# Side-chain swaps in a minibinder against terminase

Our target is terminase.

Target sequence: MAGFLEYPEFDWERPLVVQKKYVKSRDDLRIKLIRILQERKKYEEPFKDLVEQYISLWETSQLLRQDIKLNGIRIDGKKNDSVSLQVNVNKQMMVMLEKLGIEAKELKSEDGEDI

Starting binder sequence: SEFERRVGKFVSEEEFRRFLEEQKKAKPGEVVSLVLRSPSGKEIELYLLKVKNSEQDKRIALRISRFIIRKKAKDDPELQEAAIAVAEEFARQQ

Backbone model:
């Protein structure tokens, strides 16, 4: 099945923002959101701002993934708060897509990159 | 200050001043960088992310930075300490 759902894997032991794969994934996502809105003649405020908010949430989600990968699901015997924050950020991302009128399946690419 | 004393041998006053100015101008999602160089010639380039003014985001970003710095500078404790101090100050000023 072309476009099988797989999230990108980054080099978790390096700052994400310096990795070309991370930057490309973020920029491709932004472009895809913009293109969908342009096709619907909705790429204007307030939807421009909603796109950037979604990108910001996506960046936070990757940061939380990185924290969990590096520091584990428990820190000093206590639950890593990034685990529960990941759930909350994912919920916020879905709410943002609803506000944009975009379904999660519309964000898949042929390369298998996903949200 | 003790912060300036710990950091000052790894970065010039001019470079650090520009770093702080860039930090003030940076928007959430932008990266501010600074190179620290030990007297031994080892260096570490810090890439510090400006996050939204959420204490949770700042804490998590700082935890990640500490891990990466400790790993990259494991062989140079003074460089490691200075880099962590810079990352902590960056988080504090957000």
């Amino acid at each position: 099945m072309a476009g099988f759902l797989e999230y990108p894997e980054f080099d978790w032991e390096r700052p994400l923002v310096v990795q070309k794969k991370y930057v490309k994934s973020r920029d491709d996502l932004r472009i895809k959101l913009i293109r969908i809105l342009q096709e619907r003649k909705k790429y204007e405020e307030p939807f421009k701002d909603l796109v950037e908010q979604y990108i910001s949430l996506w960046e936070t989600s990757q940061l939380l993934r990185q924290d969990i990968k590096l520091n584990g699901i428990r820190i000093d015997g206590k639950k890593n708060d990034s685990v529960s924050l990941q759930v909350n950020v994912n919920k916020q991302m879905m709410v943002m897509l609803e506000k944009l009128g975009i379904e999660a399946k519309e964000l898949k690419s042929e390369d298998g990159e996903d949200i | 200050s003790e912060f300036e004393r710990r950091v000052g041998k790894f970065v010039s006053e001019e470079e650090f001043r520009r770093f702080l100015e860039e930090q003030k101008k940076a928007k959430p999602g932008e990266v501010v960088s600074l190179v620290l160089r030990s007297p031994s010639g080892k260096e570490i380039e810090l890439y510090l992310l400006k996050v939204k003014n959420s204490e949770q985001d700042k804490r998590i970003a700082l935890r990640i930075s500490r891990f990466i710095i400790r790993k990259k500078a494991k062989d140079d404790p003074e460089l490691q300490e200075a880099a962590i101090a810079v990352a902590e100050e960056f988080a504090r000023q957000q």

Nothing here comes from experiment: every structure and every effect on binding is a computational prediction.

## 1. Ile68 to Asn

We begin on the binder's third helix with Ile68 to Asn, which our calculations indicate disfavors complex formation. In the parent, meaning our best design so far, Ile68 rests against the target's loop residues Glu13 and Arg14. With asparagine, the binder cannot be placed reliably. A polar amide probably makes a poor substitute for that nonpolar packing, and we keep isoleucine.

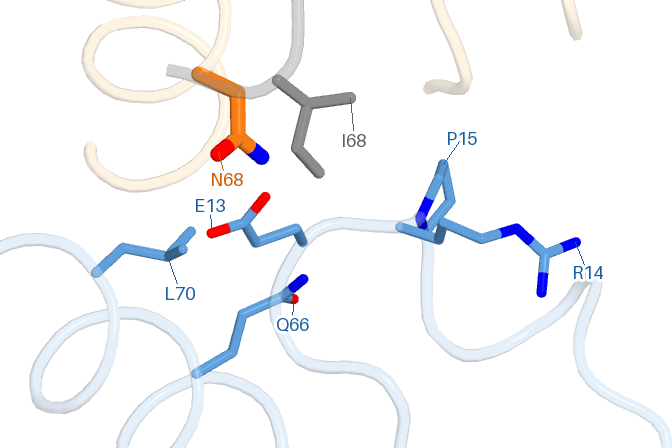
Ile68 to Asn, with the old side chain gray, the new one orange, and target residues Glu13, Arg14 and Pro15 blue. Only one of the repeated predictions is pictured each time, with dashes for its possible hydrogen bonds; the description keeps to bonds found in a majority of the models.

## 2. Ile64 to Arg

With Ile64 to Arg in place, the modelled binder plausibly binds worse. Isoleucine lies against Leu63, Gln66 and Asp67 on a target helix. You might expect arginine to pair with that aspartate, but no dependable complex emerges. Perhaps a long, charged side chain is hard to accommodate here. The parent stays.

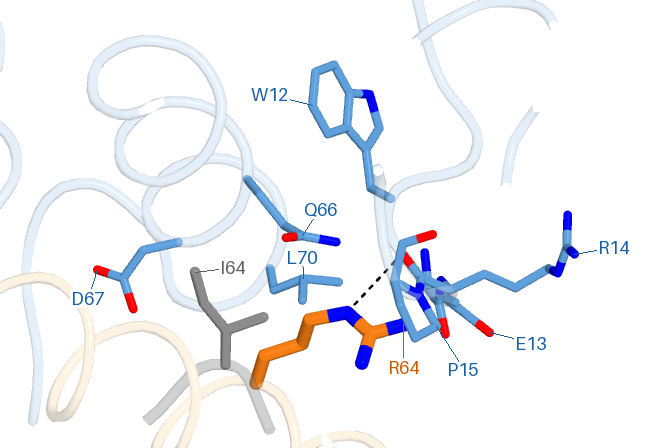
Ile64 to Arg, beside target residues Gln66, Asp67 and Leu70.

## 3. Arg63 to His

If we engineer in Arg63 to His, the target is expected to find the binder a looser partner. Consider what this arginine does: it forms salt bridges with target Asp67 and Asp81, leans on Asn71 and Ile75, and hydrogen-bonds to Asn80. The histidine variant has no clear binding geometry. Shorter and mostly uncharged, histidine presumably cannot span that network, so arginine remains.

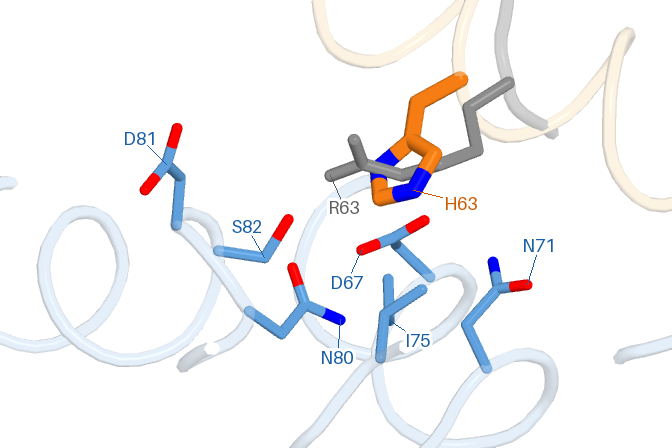
Arg63 to His, with target residues Asp67, Asn80 and Asp81.

## 4. Ile64 to Phe

Where we swap Ile64 to Phe, predicted affinity is roughly preserved. On the target, the ring keeps Gln66, leaves Leu63 and Asp67, and reaches Glu13, Arg14, Pro15 and Leu70.

The effects spread. Binder Val31 gains target Val18, and binder Lys52 forms a salt bridge with target Glu59. Meanwhile, binder Ile60, Arg63 and Ile68 lose their packing against target Asp67, Asn71 and Arg14, respectively. Gains and losses seem to cancel, and we stay with the parent.

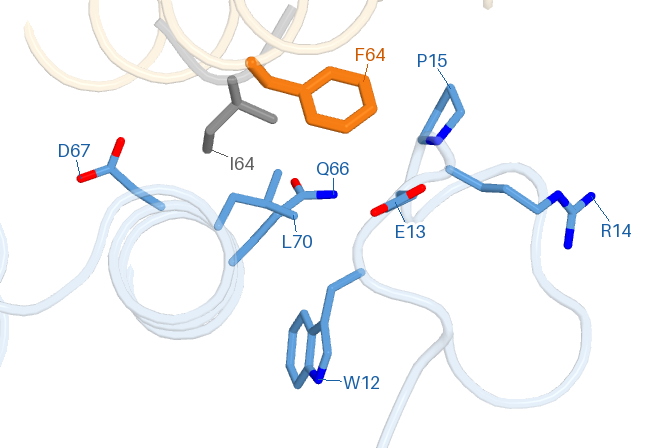
Ile64 to Phe, among target residues Glu13, Arg14, Pro15, Gln66 and Leu70.

## 5. Arg63 to Asn

In the Arg63 to Asn variant, computed recognition of the target is poorer. The complex is too uncertain for us to read new contacts. Asparagine can form hydrogen bonds, but it lacks the charge and reach that likely let arginine engage target Asp67 and Asp81 together. We set it aside.

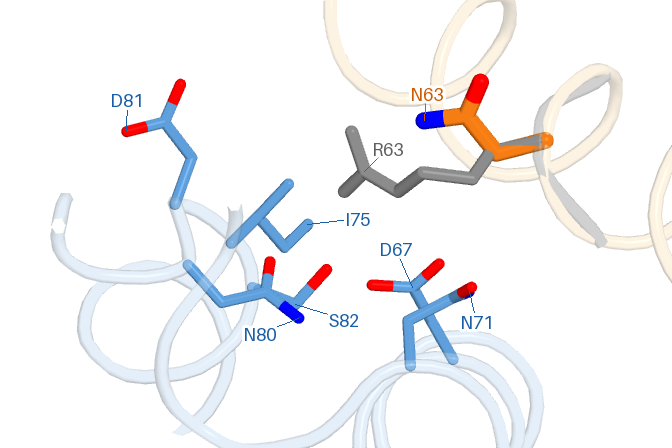
Arg63 to Asn, near target residues Asp67, Asn71 and Asp81.

## 6. Arg63 to Glu

Here is the call for Arg63 to Glu: predicted binding is down. We are putting a negative charge where a positive one sits between target aspartates. Repulsion is the natural inference, although we have no trustworthy structure to show it. The parent keeps its arginine.

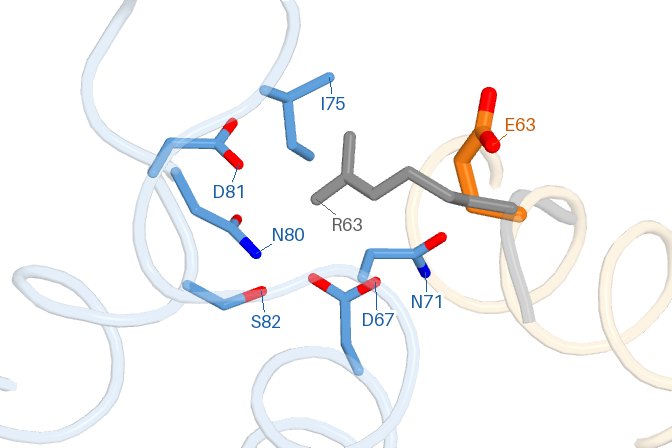
Arg63 to Glu, laid onto the parent's pose, with target residues Asp67 and Asp81.

## 7. Val31 to Leu

Now we move to the binder's first strand, where our calculations indicate that Val31 to Leu disfavors complex formation. Valine meets target Val17, while leucine leaves the binder's placement unresolved. Both are hydrophobic, so shape may be the issue: valine is shorter, and its branching next to the backbone suits a strand. Valine stays.

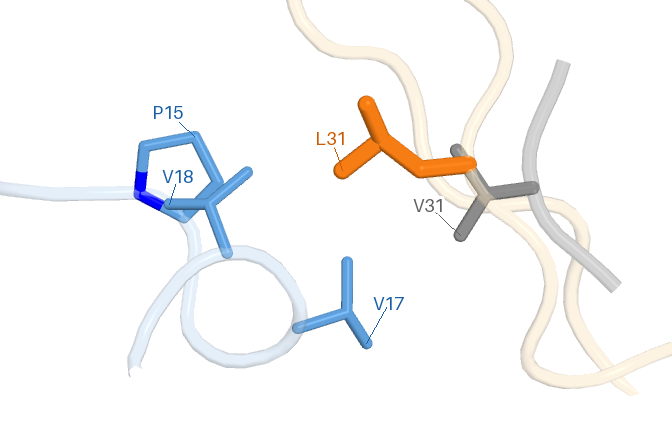
Val31 to Leu, facing target residues Pro15, Val17 and Val18.

## 8. Phe67 to Ser

Back on the third helix, with Phe67 to Ser in place, the modelled binder plausibly binds far better. Phenylalanine lies against target Leu70. Serine retains that contact and adds a hydrogen bond to target Asn71.

Notice that the large ring is not needed to touch the leucine. A small hydroxyl seems better matched to a surface where a polar amide sits next door. This variant becomes the parent.

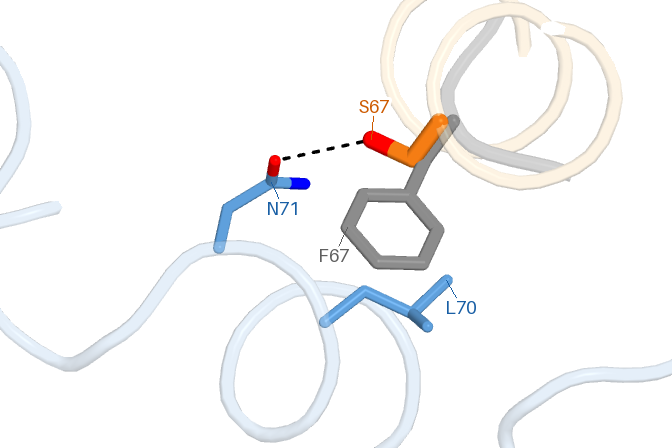
Phe67 to Ser, beside target residues Leu70 and Asn71.

## 9. Arg63 to Tyr

If Arg63 to Tyr goes into this new parent, the target is expected to find it a far looser partner. No convincing bound arrangement appears. Tyrosine offers size and a hydroxyl, but a rigid, neutral ring cannot reproduce arginine's salt bridges to target Asp67 and Asp81, which probably accounts for the loss. We keep arginine.

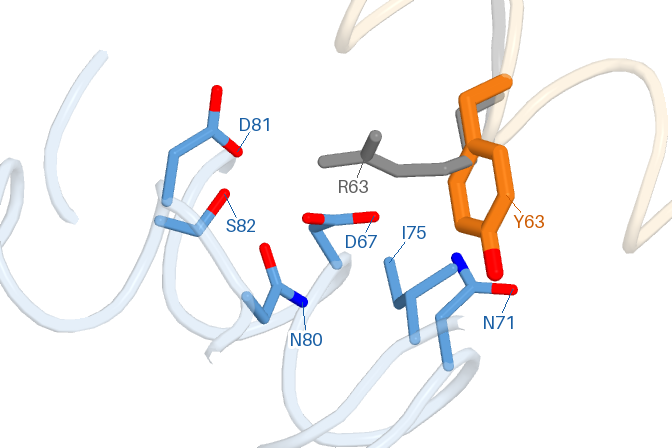
Arg63 to Tyr, laid onto the parent's pose, with target residues Asp67, Ile75 and Asp81.

## 10. Arg63 to Leu

Where we swap Arg63 to Leu, predicted affinity falls sharply, and again the complex is poorly defined. Leucine might in principle imitate arginine's packing against target Ile75, but it has nothing for the surrounding polar groups. Hydrophobic surface alone appears insufficient, and the parent is unchanged.

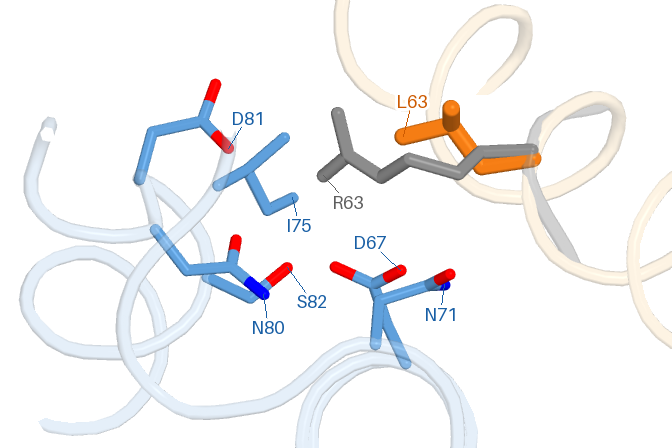
Arg63 to Leu, laid onto the parent's pose, with target residues Ile75, Asn80 and Asp81.

## 11. Ile64 to Val

In the Ile64 to Val variant, computed recognition of the target is better. Valine touches the same target residues, Leu63, Gln66 and Asp67, while binder Leu49 actually loses contact with target Leu63. So the contacts do not explain the gain. Possibly the smaller side chain lets the helices settle together more comfortably. We carry Val64 forward alongside Ser67.

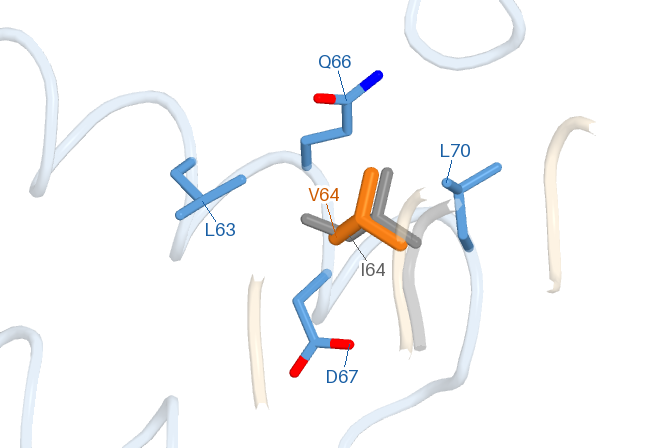
Ile64 to Val, against target residues Leu63, Gln66 and Asp67.

## 12. Asp57 to Ile

The call for Asp57 to Ile is that predicted binding is up. Early in the third helix, the aspartate only grazes target Thr60. Isoleucine instead meets target Leu85, which binder Gln56 also touches. The likely benefit is that a charge with no target partner gives way to hydrophobic packing. Ile57 joins the parent.

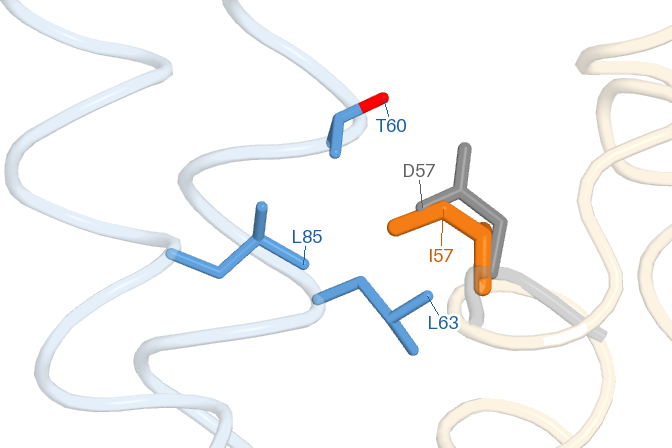
Asp57 to Ile, with target residues Thr60, Leu63 and Leu85.

## 13. Tyr47 to Trp

Turning to the binder's second strand, our calculations indicate that Tyr47 to Trp is about neutral toward complex formation. Either aromatic side chain sits against target Pro15 and Val18. The larger ring finds no new partner, which suggests that tyrosine already covers this patch adequately. We retain tyrosine.

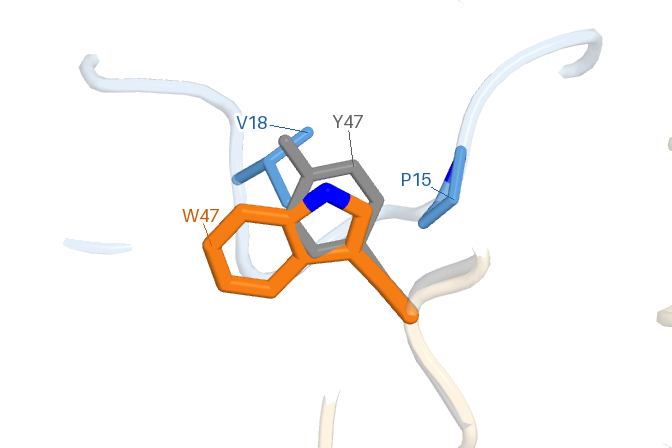
Tyr47 to Trp, beside target residues Pro15 and Val18.

## 14. Val64 to Leu

With Val64 to Leu in place, the modelled binder plausibly binds worse. Leucine still contacts target Leu63, Gln66 and Asp67, but think about its neighbors. Binder Ile60 loses target Leu63, and binder Ser67 loses target Leu70.

Leucine may prop the helices apart. Size alone is unlikely to be the whole story, since phenylalanine roughly matches isoleucine while reaching toward other partners. Valine stays.

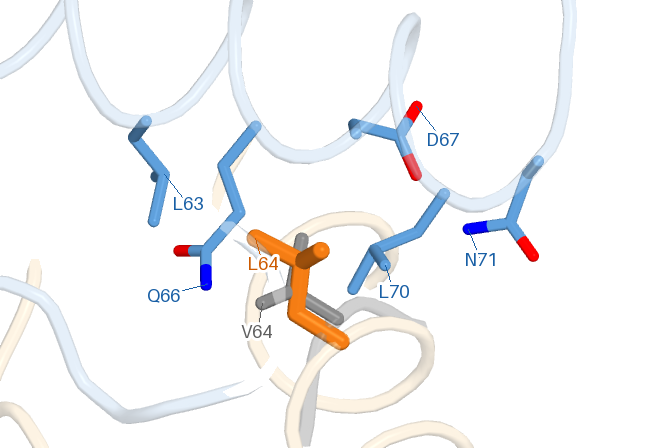
Val64 to Leu, with target residues Leu63, Gln66, Asp67 and Leu70.

## 15. Ile68 to Ser

If we engineer in Ile68 to Ser, the target is expected to find a looser partner. In the current parent, isoleucine covers target Glu13, Arg14 and Pro15. Serine trades that packing for a hydrogen bond to the backbone of target Glu13. Taken with the asparagine variant, this suggests that nonpolar coverage matters more here than a polar link. We keep isoleucine.

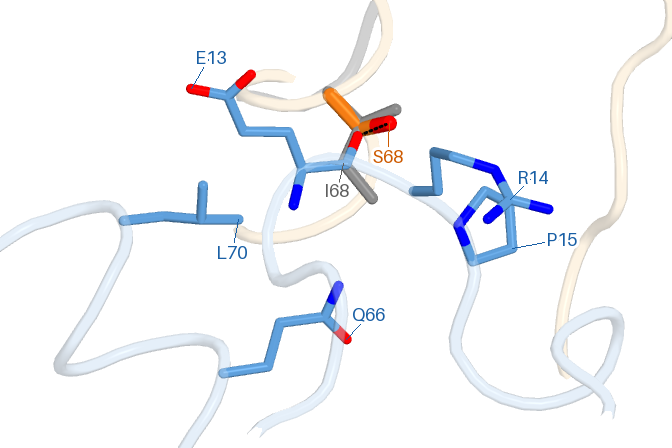
Ile68 to Ser, near target residues Glu13, Arg14 and Pro15.

## 16. Ile60 to Asn

Where we swap Ile60 to Asn, predicted affinity drops steeply. From the third helix, isoleucine nestles against target Leu63, Leu64 and Asp67. Asparagine holds on to only Leu64 and adds a hydrogen bond to target Ser82. That bond apparently cannot repay the lost packing and the cost of putting an amide against leucines. Ile60 remains.

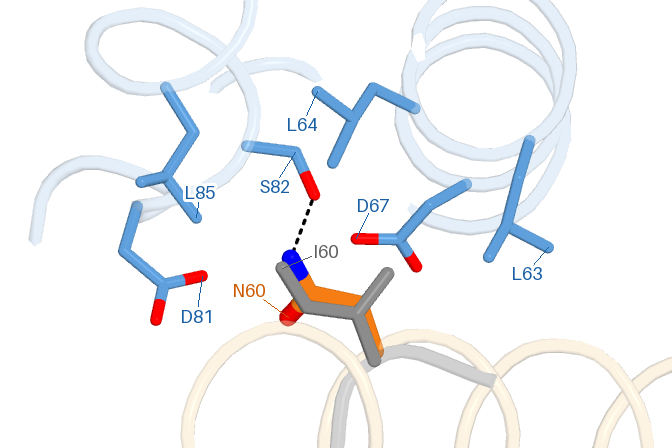
Ile60 to Asn, among target residues Leu63, Leu64, Asp67 and Ser82.

## 17. Lys52 to Leu

In the Lys52 to Leu variant, computed recognition of the target is far poorer. This lysine sits in a binder loop and merely brushes target Ser56 and Leu57. Leucine makes similarly faint contact with target Ser56 and Thr60.

Those contacts do not explain so large an effect. Longer-range attraction to target Glu59, or the loop's own shape, could matter, but both are speculation. We keep lysine.

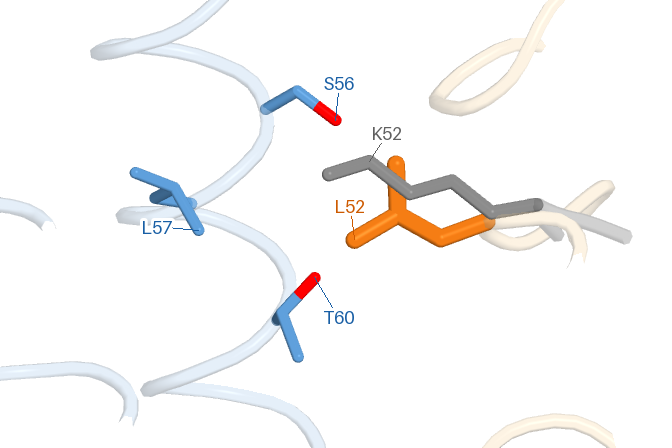
Lys52 to Leu, near target residues Ser56, Leu57 and Thr60.

## What this target wants from a binder

Our best design combines Phe67 to Ser, Ile64 to Val and Asp57 to Ile. It is predicted to bind far better than the starting design, and its interface is modelled with confidence.

Final binder sequence: SEFERRVGKFVSEEEFRRFLEEQKKAKPGEVVSLVLRSPSGKEIELYLLKVKNSEQIKRIALRVSRSIIRKKAKDDPELQEAAIAVAEEFARQQ

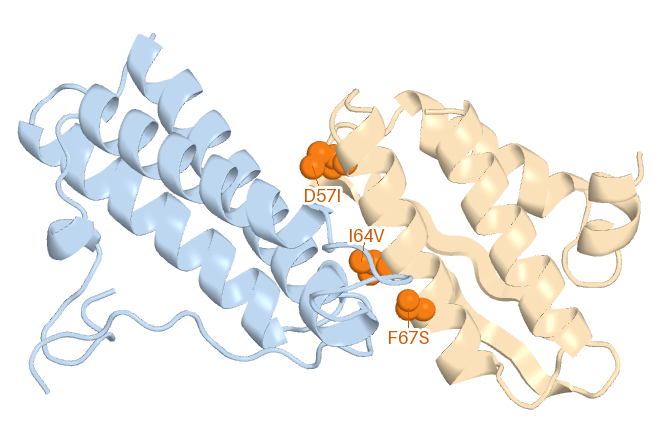
The whole final complex, with the target pale blue, the binder pale orange, and side chains that differ from the start as orange spheres.

So what should you take away? The predictions favor an interface carried by the binder's third helix, with Arg63 reaching between target Asp67 and Asp81. Histidine, asparagine, glutamate, tyrosine and leucine all fare worse there. Binder Arg59 and Lys71 add salt bridges to target Asp81 and Glu13, respectively, although no variant tests them.

Around that arginine, the predictions favor branched hydrophobic side chains: Ile57 against target Leu85, Ile60 against target Leu63 and Leu64, a compact Val64 against the same target helix, and Ile68 over the target loop from Glu13 to Pro15. At binder position 67, they prefer a small, polar serine that can hydrogen-bond to target Asn71. Beyond the helix, they support valine at 31, either tyrosine or tryptophan at 47, and lysine at 52.

As for what to avoid, the predictions argue against replacing Arg63, against small polar side chains at binder positions 60 and 68, against arginine at 64, and against leucine at 31, 52 or 64. And they favor a new hydrogen bond where the existing packing survives, as at Ser67, over one gained at the expense of that packing.